The target is a nitrile hydratase beta subunit domain-containing protein from Mycobacteriales.

Target sequence (residues written without a prefix): MTQYKYAIGDRVTVRDGTSLFHTRTQAFTRGKTGVVVEYRPEWVIPEDEAWGRDTPERGGRLEPFYVVRFRQKDLWPNYTGFDIDTLETEFSEHWLEPAKEEQA

Starting antibody Fv (heavy chain H: and light chain L:, each numbered sequentially): VH: QVQLVQSGAEVKKPGASVKVSCKASGYTFTHYNIHWVRQAPGQGLEWMGRIHPSVDTTKYAPRLQDRVTMTRDTSTSTVYMELSSLRSEDTAVYYCARDGPTGLDYWGQGTTVTVSS VL: DVVMTQSPLSLPVTLGQPASISCKSSQSVVEGKSLKFLNWFQQRPGQSPRRLIYEASFRDSGVPDRFSGSGSGTDFTLKISRVEAEDVGVYYCMQHFQLPYTFGQGTRLEIK

Predicted structure:
């Protein structure tokens, strides 16, 4: 049974430490905060899969994956669409961190 | 379809503890945080804390953190809120609520806790 | 903590007339430009709170379209276009931008 670090509804920020990886994380999401809206099954992280490590037996690291929702206006500096427009994209768990540590 | 069903009313003396249960159904229990909110008679709503059922982590209101404990049992899809060192001002209706992408979307029926000397 | 301030706290209204409830937060409850972490709840006498509005302006399922929400930043409004007898109760705004989640003091709506 997959153990998910983040619950649906959690605010999460995409880590900006990805300069060493050209993975499935898109640059325009880095440092941006969204809301977890859905889970995906554990999967081998793209970094390992890209090198043929596509199972744990071949050295692939398994992580839970998350669907994170952003407002498009918050992703693009000159967005001309509607304020309610969203973008949802997937992240493995290590790409995410909790939003804002000051709220307690 | 989503339901949060809470345990029954409790009458306690000052200094005792109370443990209220909240059984979840109709969704995957470990995917959503559960929050506890209380309401003293004739008063507004006060957030008490929340539990993340998957990793069993909690965050408590600072005013209550010395006295409140939240736990869960994933095998029964149930969360518990325990409040110790009860005082008369703890007399309230206690609610559990599910937290989703858009806020607190489903609420339990409430559990009345009466603290009287 | 984010302080949520509602006005008025008591709202007597004639049946069929509009009602408006203000909610102000002590800081923005909007992530970025548009993601609004604000709910409105209705609590009828003797019942649990029921959510009416999420993200400041979207009605929950089964909520009549006479209820509408608006606002951004720190200023939010719940409106009832034509008050009906079943609308009697207490209305709360809540921010869920950060912990602790905080509620307004409540607005008691009554029929004159």
């Amino acid at each position: 049974m997959t153990q998910y670090k983040y619950a649906i509804g959690d605010r999460v920020t995409v880590r900006d430490g990805t300069s060493l990886f050209h993975t499935r994380t898109q640059a325009f999401t880095r440092g941006k905060t969204g809301v977890v809206v859905e889970y995906r099954p554990e999967w081998v992280i793209p970094e390992d899969e890209a090198w043929g490590r596509d199972t744990p037996e071949r050295g692939g690291r398994l992580e839970p994956f998350y669907v994170v929702r952003f407002r498009q206006k918050d992703l693009w500096p000159n967005y001309t669409g509607f304020d309610i427009d969203t973008l949802e994209t997937e992240f493995s768990e290590h790409w995410l961190e909790p939003a804002k540590e000051e709220q307690a | 379809q989503v339901q949060l069903v809470q345990s029954g009313a409790e009458v306690k003396k000052p200094g005792a503890s109370v443990k209220v249960s909240c059984k979840a159904s109709g969704y995957t229990f470990t995917h959503y945080n559960i929050h506890w909110v209380r309401q003293a008679p004739g008063q507004g709503l006060e957030w008490m804390g929340r539990i993340h059922p998957s990793v069993d982590t909690t965050k408590y209101a600072p005013r209550l953190q010395d006295r409140v404990t939240m736990t869960r049992d994933t095998s029964t899809s149930t969360v518990y809120m325990e409040l110790s060192s009860l005082r008369s001002e703890d007399t309230a209706v206690y609610y559990c609520a599910r937290d989703g992408p858009t806020g607190l979307d489903y609420w339990g029926q409430g559990t009345t806790v009466t603290v009287s000397s | 903590d984010v302080v949520m301030t509602q006005s008025p706290l008591s709202l007597p209204v004639t049946l069929g007339q509009p009602a408006s409830i203000s909610c102000k937060s002590s800081q923005s409850v909007v992530e970025g430009k548009s993601l609004k972490f604000l709910n409105w709840f209705q609590q009828r006498p003797g019942q649990s709170p029921r959510r009416l509005i999420y993200e400041a302006s979207f009605r929950d399922s089964g909520v009549p379209d006479r209820f509408s929400g608006s606002g951004s930043g720190t200023d939010f409004t719940l409106k009832i276009s034509r008050v009906e007898a079943e609308d009697v109760g207490v209305y709360y705004c809540m921010q869920h931008f950060q912990l602790p989640y905080t509620f307004g003091q409540g607005t008691r709506l009554e029929i004159k």

All structures and effects on binding here are a prediction model's presumably sensible guesses, and none has been measured.

Step 1 puts proline in place of H:Gly100, in CDR-H3, and asparagine in place of L:Pro100, in CDR-L3. The predicted effect is strongly negative. H:Gly100 only grazes target Ile8 and Gly9, and L:Pro100 has no lasting contact, yet the model cannot place the variant on the target with confidence. Adding or removing proline changes the shapes a backbone can take, so either swap could distort its loop.

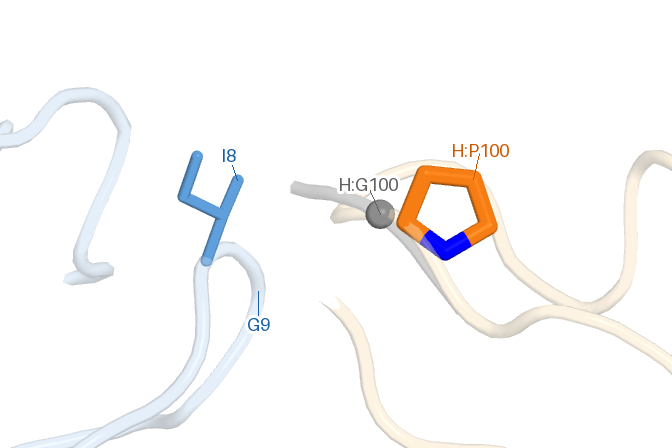
Proline in place of H:Gly100, with the old residue gray, the new one orange, and target Ile8 and Gly9 blue. Throughout, dashed lines are the polar contacts of just the one model drawn; only those that persist from model to model count as bonds in the text.

Step 2 tries isoleucine in place of H:His52, in CDR-H2, with arginine in place of L:Lys33, in CDR-L1. By the model, this variant is much less likely to bind than the start. H:His52 hydrogen-bonds to the backbone of target Lys5 and Ala7 and rests against Tyr6 and Ala7. L:Lys33 lies against target Lys73 and bonds through its own backbone to Asp74. The variant has no reliable placement. Isoleucine's inability to make side-chain hydrogen bonds is a plausible cause, but the arginine cannot be ruled out.

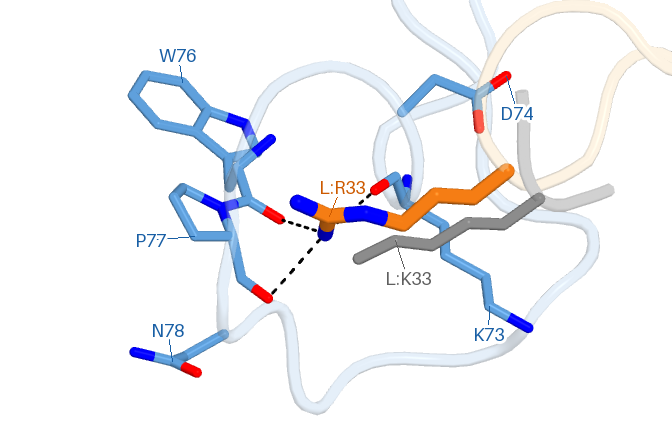
Arginine in place of L:Lys33, with target Lys73, Asp74, Trp76, Pro77 and Asn78.

Step 3, alanine in place of L:Lys33, has a neutral predicted effect, and the start remains the best design so far. Alanine keeps both the packing against target Lys73 and the main-chain hydrogen bond to Asp74, which suggests that lysine's length and charge add little here.

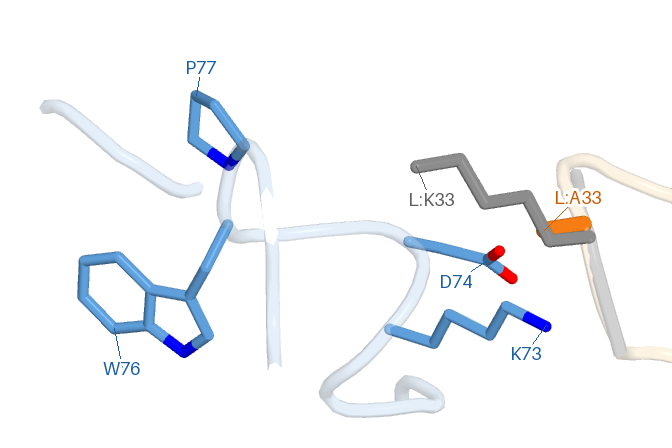
Alanine in place of L:Lys33, with target Lys73, Asp74, Trp76 and Pro77.

Step 4 sets leucine in place of H:Gly100, and the predicted effect is large and negative. Glycine brushes target Ile8 and Gly9, whereas leucine yields no trustworthy complex. Unlike step 1, this isolates the position. There may be no room for a bulky side chain, or the loop may need backbone angles that glycine adopts most easily.

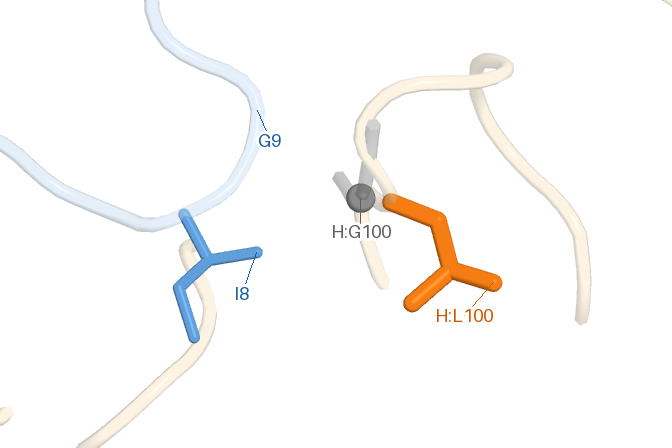
Leucine in place of H:Gly100, beside target Ile8 and Gly9.

Step 5 tries asparagine in place of H:His52. The predicted effect is positive, and this becomes the best design so far. Asparagine keeps the hydrogen bond to the backbone of target Lys5 but gives up the bond to Ala7 and the packing against Tyr6 and Ala7. Those losses do not explain a gain. Possibly the smaller amide reaches the backbone of this target loop with less crowding than the ring does.

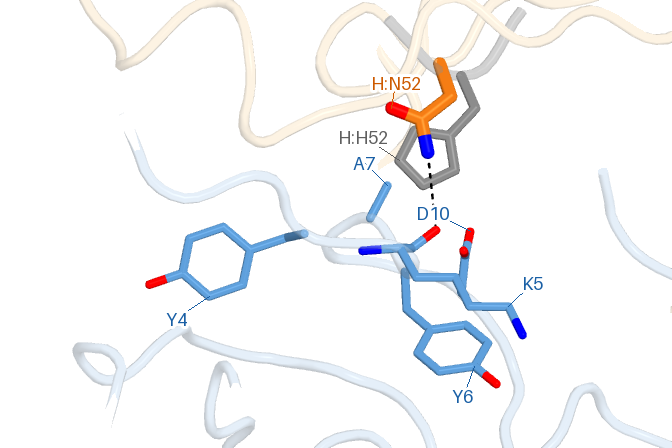
Asparagine in place of H:His52, with target Tyr4, Lys5, Tyr6, Ala7 and Asp10.

Step 6 combines asparagine in place of L:Ser34, in CDR-L1, with glycine in place of L:Phe97, in CDR-L3. The model finds the result less likely to bind, and neither swap is kept. L:Asn34 still lies against target Arg71 and now meets Lys73, while its backbone hydrogen bond moves from Asp74 to Arg71. L:Gly97 retains the main-chain bond to target Arg11 but has no ring to lay against it. Elsewhere, the backbone of H:Ser54 gains a bond to target Gln3. The cost could come from the shifted CDR-L1 contacts or from a more flexible, less well packed CDR-L3.

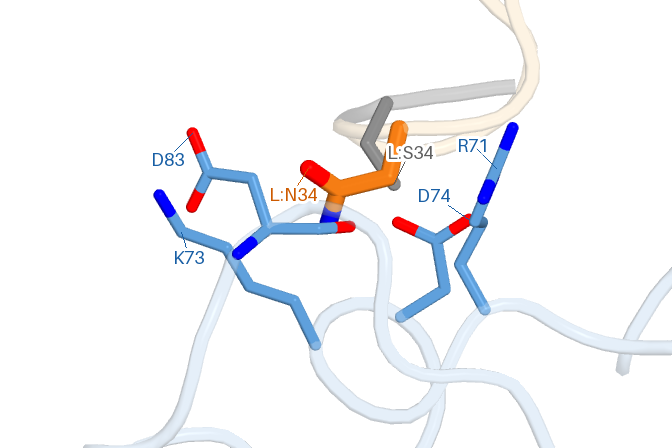
Asparagine in place of L:Ser34, with target Arg71, Lys73, Asp74 and Asp83.

Step 7 puts leucine in place of L:Phe37, in CDR-L1. The design is much more likely to bind, by the model, and the swap is carried forward along with H:Asn52. Phenylalanine touches the target's strand residues Arg11 and Val35, and leucine touches only Arg11. Around it, the backbone of L:His96 gains a hydrogen bond to Arg11, while L:Phe97 stops packing against that residue. L:Lys33 gains a bond to the backbone of target Lys73, and the main chain of H:Ser54 gains one to Gln3. A smaller hydrophobic side chain may let the surrounding loops settle into better hydrogen-bonding positions.

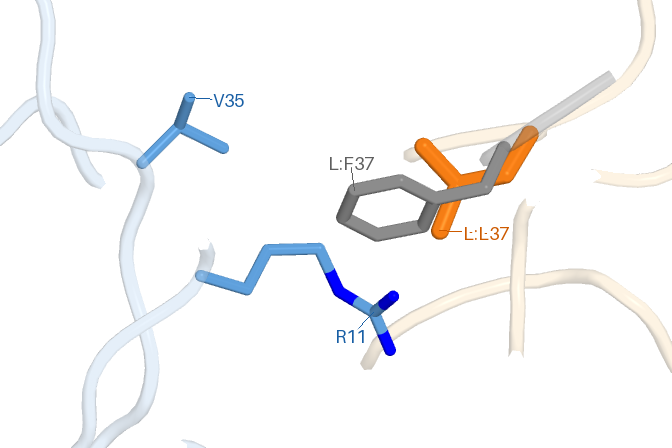
Leucine in place of L:Phe37, beside target Arg11 and Val35.

Step 8 tests glutamine in place of L:Leu35, in CDR-L1. Predicted binding is about the same, so leucine stays. Both side chains lie against target Arg71, although the variant loses the bond from the L:His96 backbone to Arg11. The contact with Arg71 apparently does not require a purely hydrophobic partner.

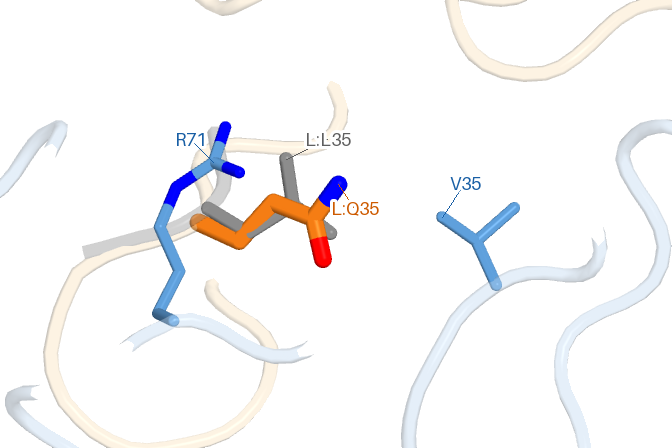
Glutamine in place of L:Leu35, beside target Val35 and Arg71.

Step 9, aspartate in place of H:Pro101 in CDR-H3, has a strongly negative predicted effect. Proline nestles against target Ile8, Gly9 and Val37, and with aspartate the model finds no convincing arrangement of the partners. A carboxylate is costly to bury on such a nonpolar patch, and losing the ring may also loosen the loop.

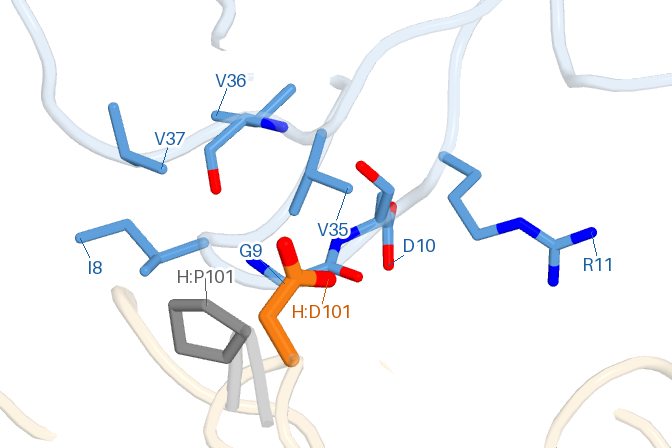
Aspartate in place of H:Pro101, laid onto the earlier design's pose, with target residues including Ile8, Gly9 and Val37.

Step 10 sets asparagine in place of L:Lys33. The model sees little difference, and the swap is not kept. The side chain trades a hydrogen bond to the backbone of target Lys73 for one to Asp74. Packing against Lys73 and the main-chain bond to Asp74 persist, as they do with alanine, so the backbone seems to do most of the work here.

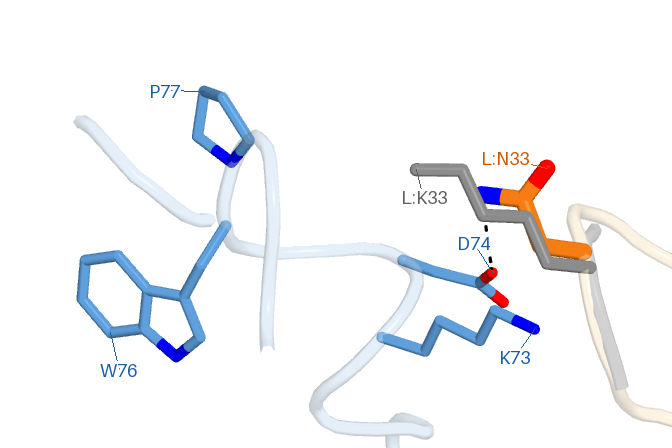
Asparagine in place of L:Lys33, with target Lys73, Asp74, Trp76 and Pro77.

Step 11 introduces tyrosine in place of H:Val55, in CDR-H2, and tyrosine in place of L:Phe97. The predicted effect is neutral, leaving the best design so far unchanged. Where valine only skims target Gln3, Tyr4 and Lys5, H:Tyr55 lies against them. L:Tyr97 keeps the backbone bond to target Arg11, and L:Glu31 gains packing against that arginine. More contact does not by itself improve the prediction.

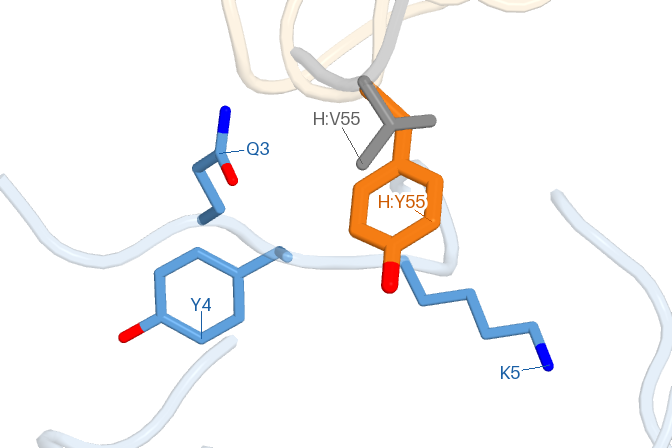
Tyrosine in place of H:Val55, with target Gln3, Tyr4 and Lys5.

Step 12 pairs glutamate in place of H:Val55 with leucine in place of H:Lys59, both in CDR-H2. The predicted effect is negative, and both are dropped. H:Glu55 rests against target Lys5 without forming a salt bridge, and H:Leu59 reaches Ala104, where lysine has no stable contact. L:Glu31 again gains packing against target Arg11, but the backbone of H:His31 loses its hydrogen bond to Tyr39. That loss, or the loop's more negative charge, may be responsible, and neither swap can be singled out.

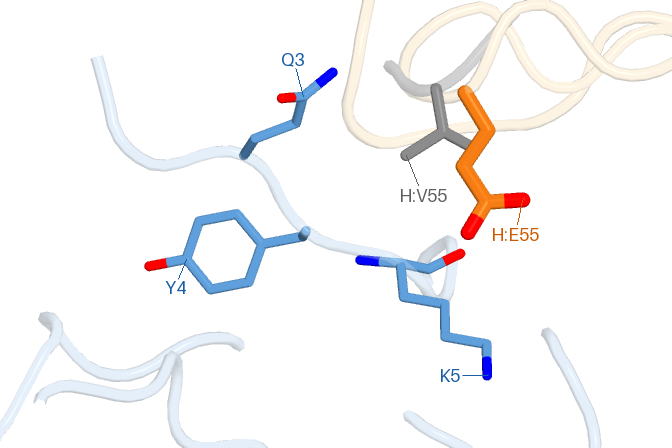
Glutamate in place of H:Val55, with target Gln3, Tyr4 and Lys5.

Step 13 tries threonine in place of L:Phe58, in CDR-L2. By the model, the variant is about as likely to bind, and phenylalanine stays. The ring's contact with target Ile84 disappears and threonine makes no lasting replacement, while L:Glu31 picks up packing against Arg11. The Ile84 contact therefore looks dispensable.

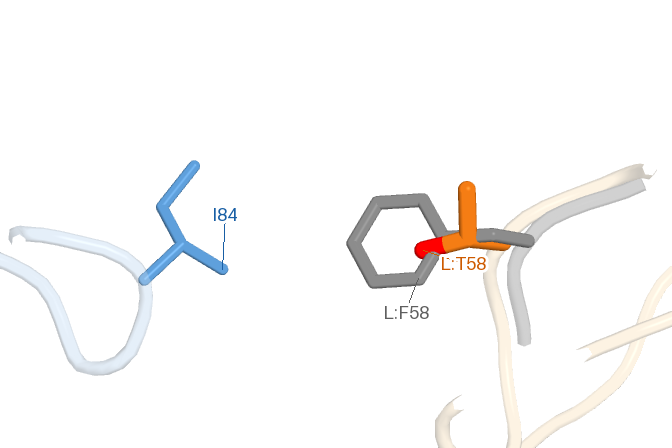
Threonine in place of L:Phe58, beside target Ile84.

Step 14 combines tyrosine in place of H:His31, in CDR-H1, with glutamine in place of H:Asp99, in CDR-H3. The predicted effect is positive, and both swaps join the best design so far. Like histidine, H:Tyr31 lies against target Ile8 and Tyr39 and hydrogen-bonds to them through its backbone. H:Gln99 grazes Ile8 as aspartate does, and also Gly9. Elsewhere, L:Phe97 gains contact with target Glu101, and H:Pro101 stops packing against Gly9. These small shifts do not clearly explain the gain. A larger ring may cover Ile8 and Tyr39 better, or removing a charge near Ile8 may help, but the swaps are not tested apart.

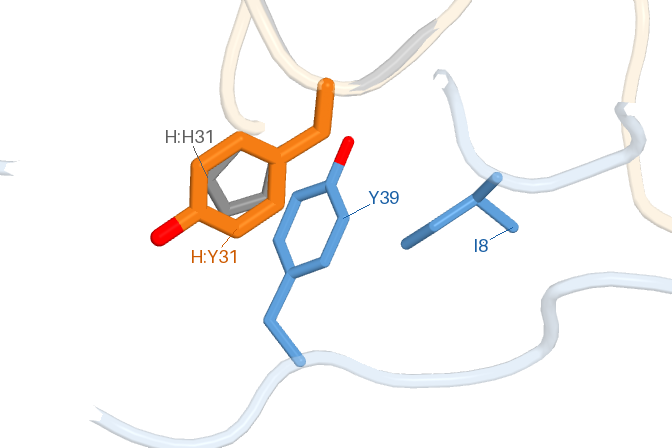
Tyrosine in place of H:His31, beside target Ile8 and Tyr39.

Step 15 puts arginine in place of L:Ser34. The design is less likely to bind, by the model, so serine stays. In the best design so far, serine bonds through its main chain to target Arg71, touches Asp83 and hydrogen-bonds to the Asp83 backbone. Arginine loses those bonds, spreads across Arg71, Lys73 and Asp83, and forms a salt bridge with Asp83, but it also brings its positive charge close to Lys73. Next door, L:Lys33 loses its hold on Lys73, and L:Leu35 comes away from Arg71. Repulsion and displaced neighbors probably outweigh the salt bridge.

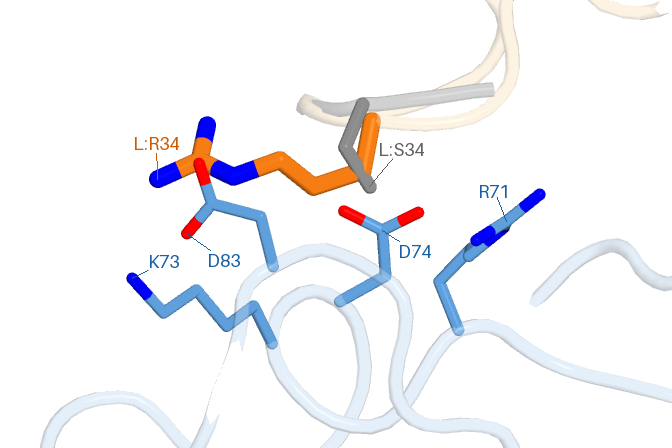
Arginine in place of L:Ser34, with target Arg71, Lys73, Asp74 and Asp83.

The best design overall comes from step 14 and carries H:Tyr31, H:Asn52, H:Gln99 and L:Leu37. The model is confident of its interface and finds it much more likely to bind than the start.

Final sequence: VH: QVQLVQSGAEVKKPGASVKVSCKASGYTFTYYNIHWVRQAPGQGLEWMGRINPSVDTTKYAPRLQDRVTMTRDTSTSTVYMELSSLRSEDTAVYYCARQGPTGLDYWGQGTTVTVSS VL: DVVMTQSPLSLPVTLGQPASISCKSSQSVVEGKSLKLLNWFQQRPGQSPRRLIYEASFRDSGVPDRFSGSGSGTDFTLKISRVEAEDVGVYYCMQHFQLPYTFGQGTRLEIK

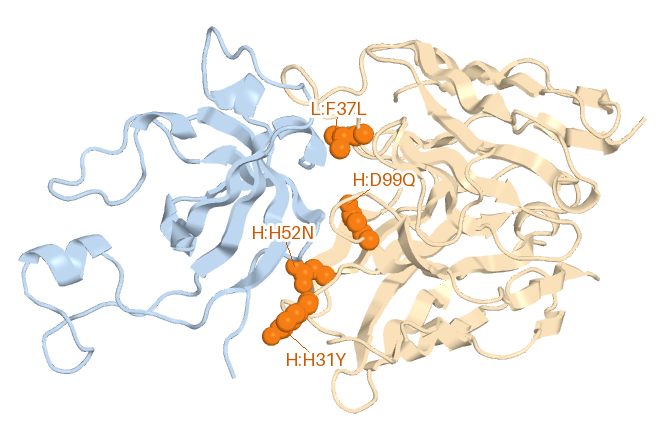
The whole final complex, with the target pale blue, the binder pale orange, and side chains that differ from the start as orange spheres.

The predictions favor a heavy chain that covers target Ile8 with uncharged rings: H:Tyr31, which also meets Tyr39, along with H:Tyr32 and H:Pro101. Tyrosine at H:31 is supported only together with glutamine at H:99. Glycine is favored at H:100, and at H:52 a compact polar side chain that can bond to the backbone of target Lys5. Nearby, H:Asn33 bonds to target Asp10, H:Ser54 bonds to Gln3 and Tyr4, and H:Arg50 pairs with Glu102, although no swap tests these positions.

In the light chain, the favored design surrounds target Arg11 with a salt bridge from L:Glu31, backbone bonds from L:His96 and L:Phe97, and a medium-sized aliphatic side chain at L:37, where leucine gives the largest predicted gain. Target Arg71 pairs with L:Glu55, and a small polar serine at L:34 suits the space by Arg71 and Asp83. Some substitutions at L:33, L:35 and L:58 make little predicted difference. The predictions argue against bulk at H:100, an acid in place of H:Pro101, phenylalanine at L:37, and a long, positively charged side chain at L:34 beside target Lys73.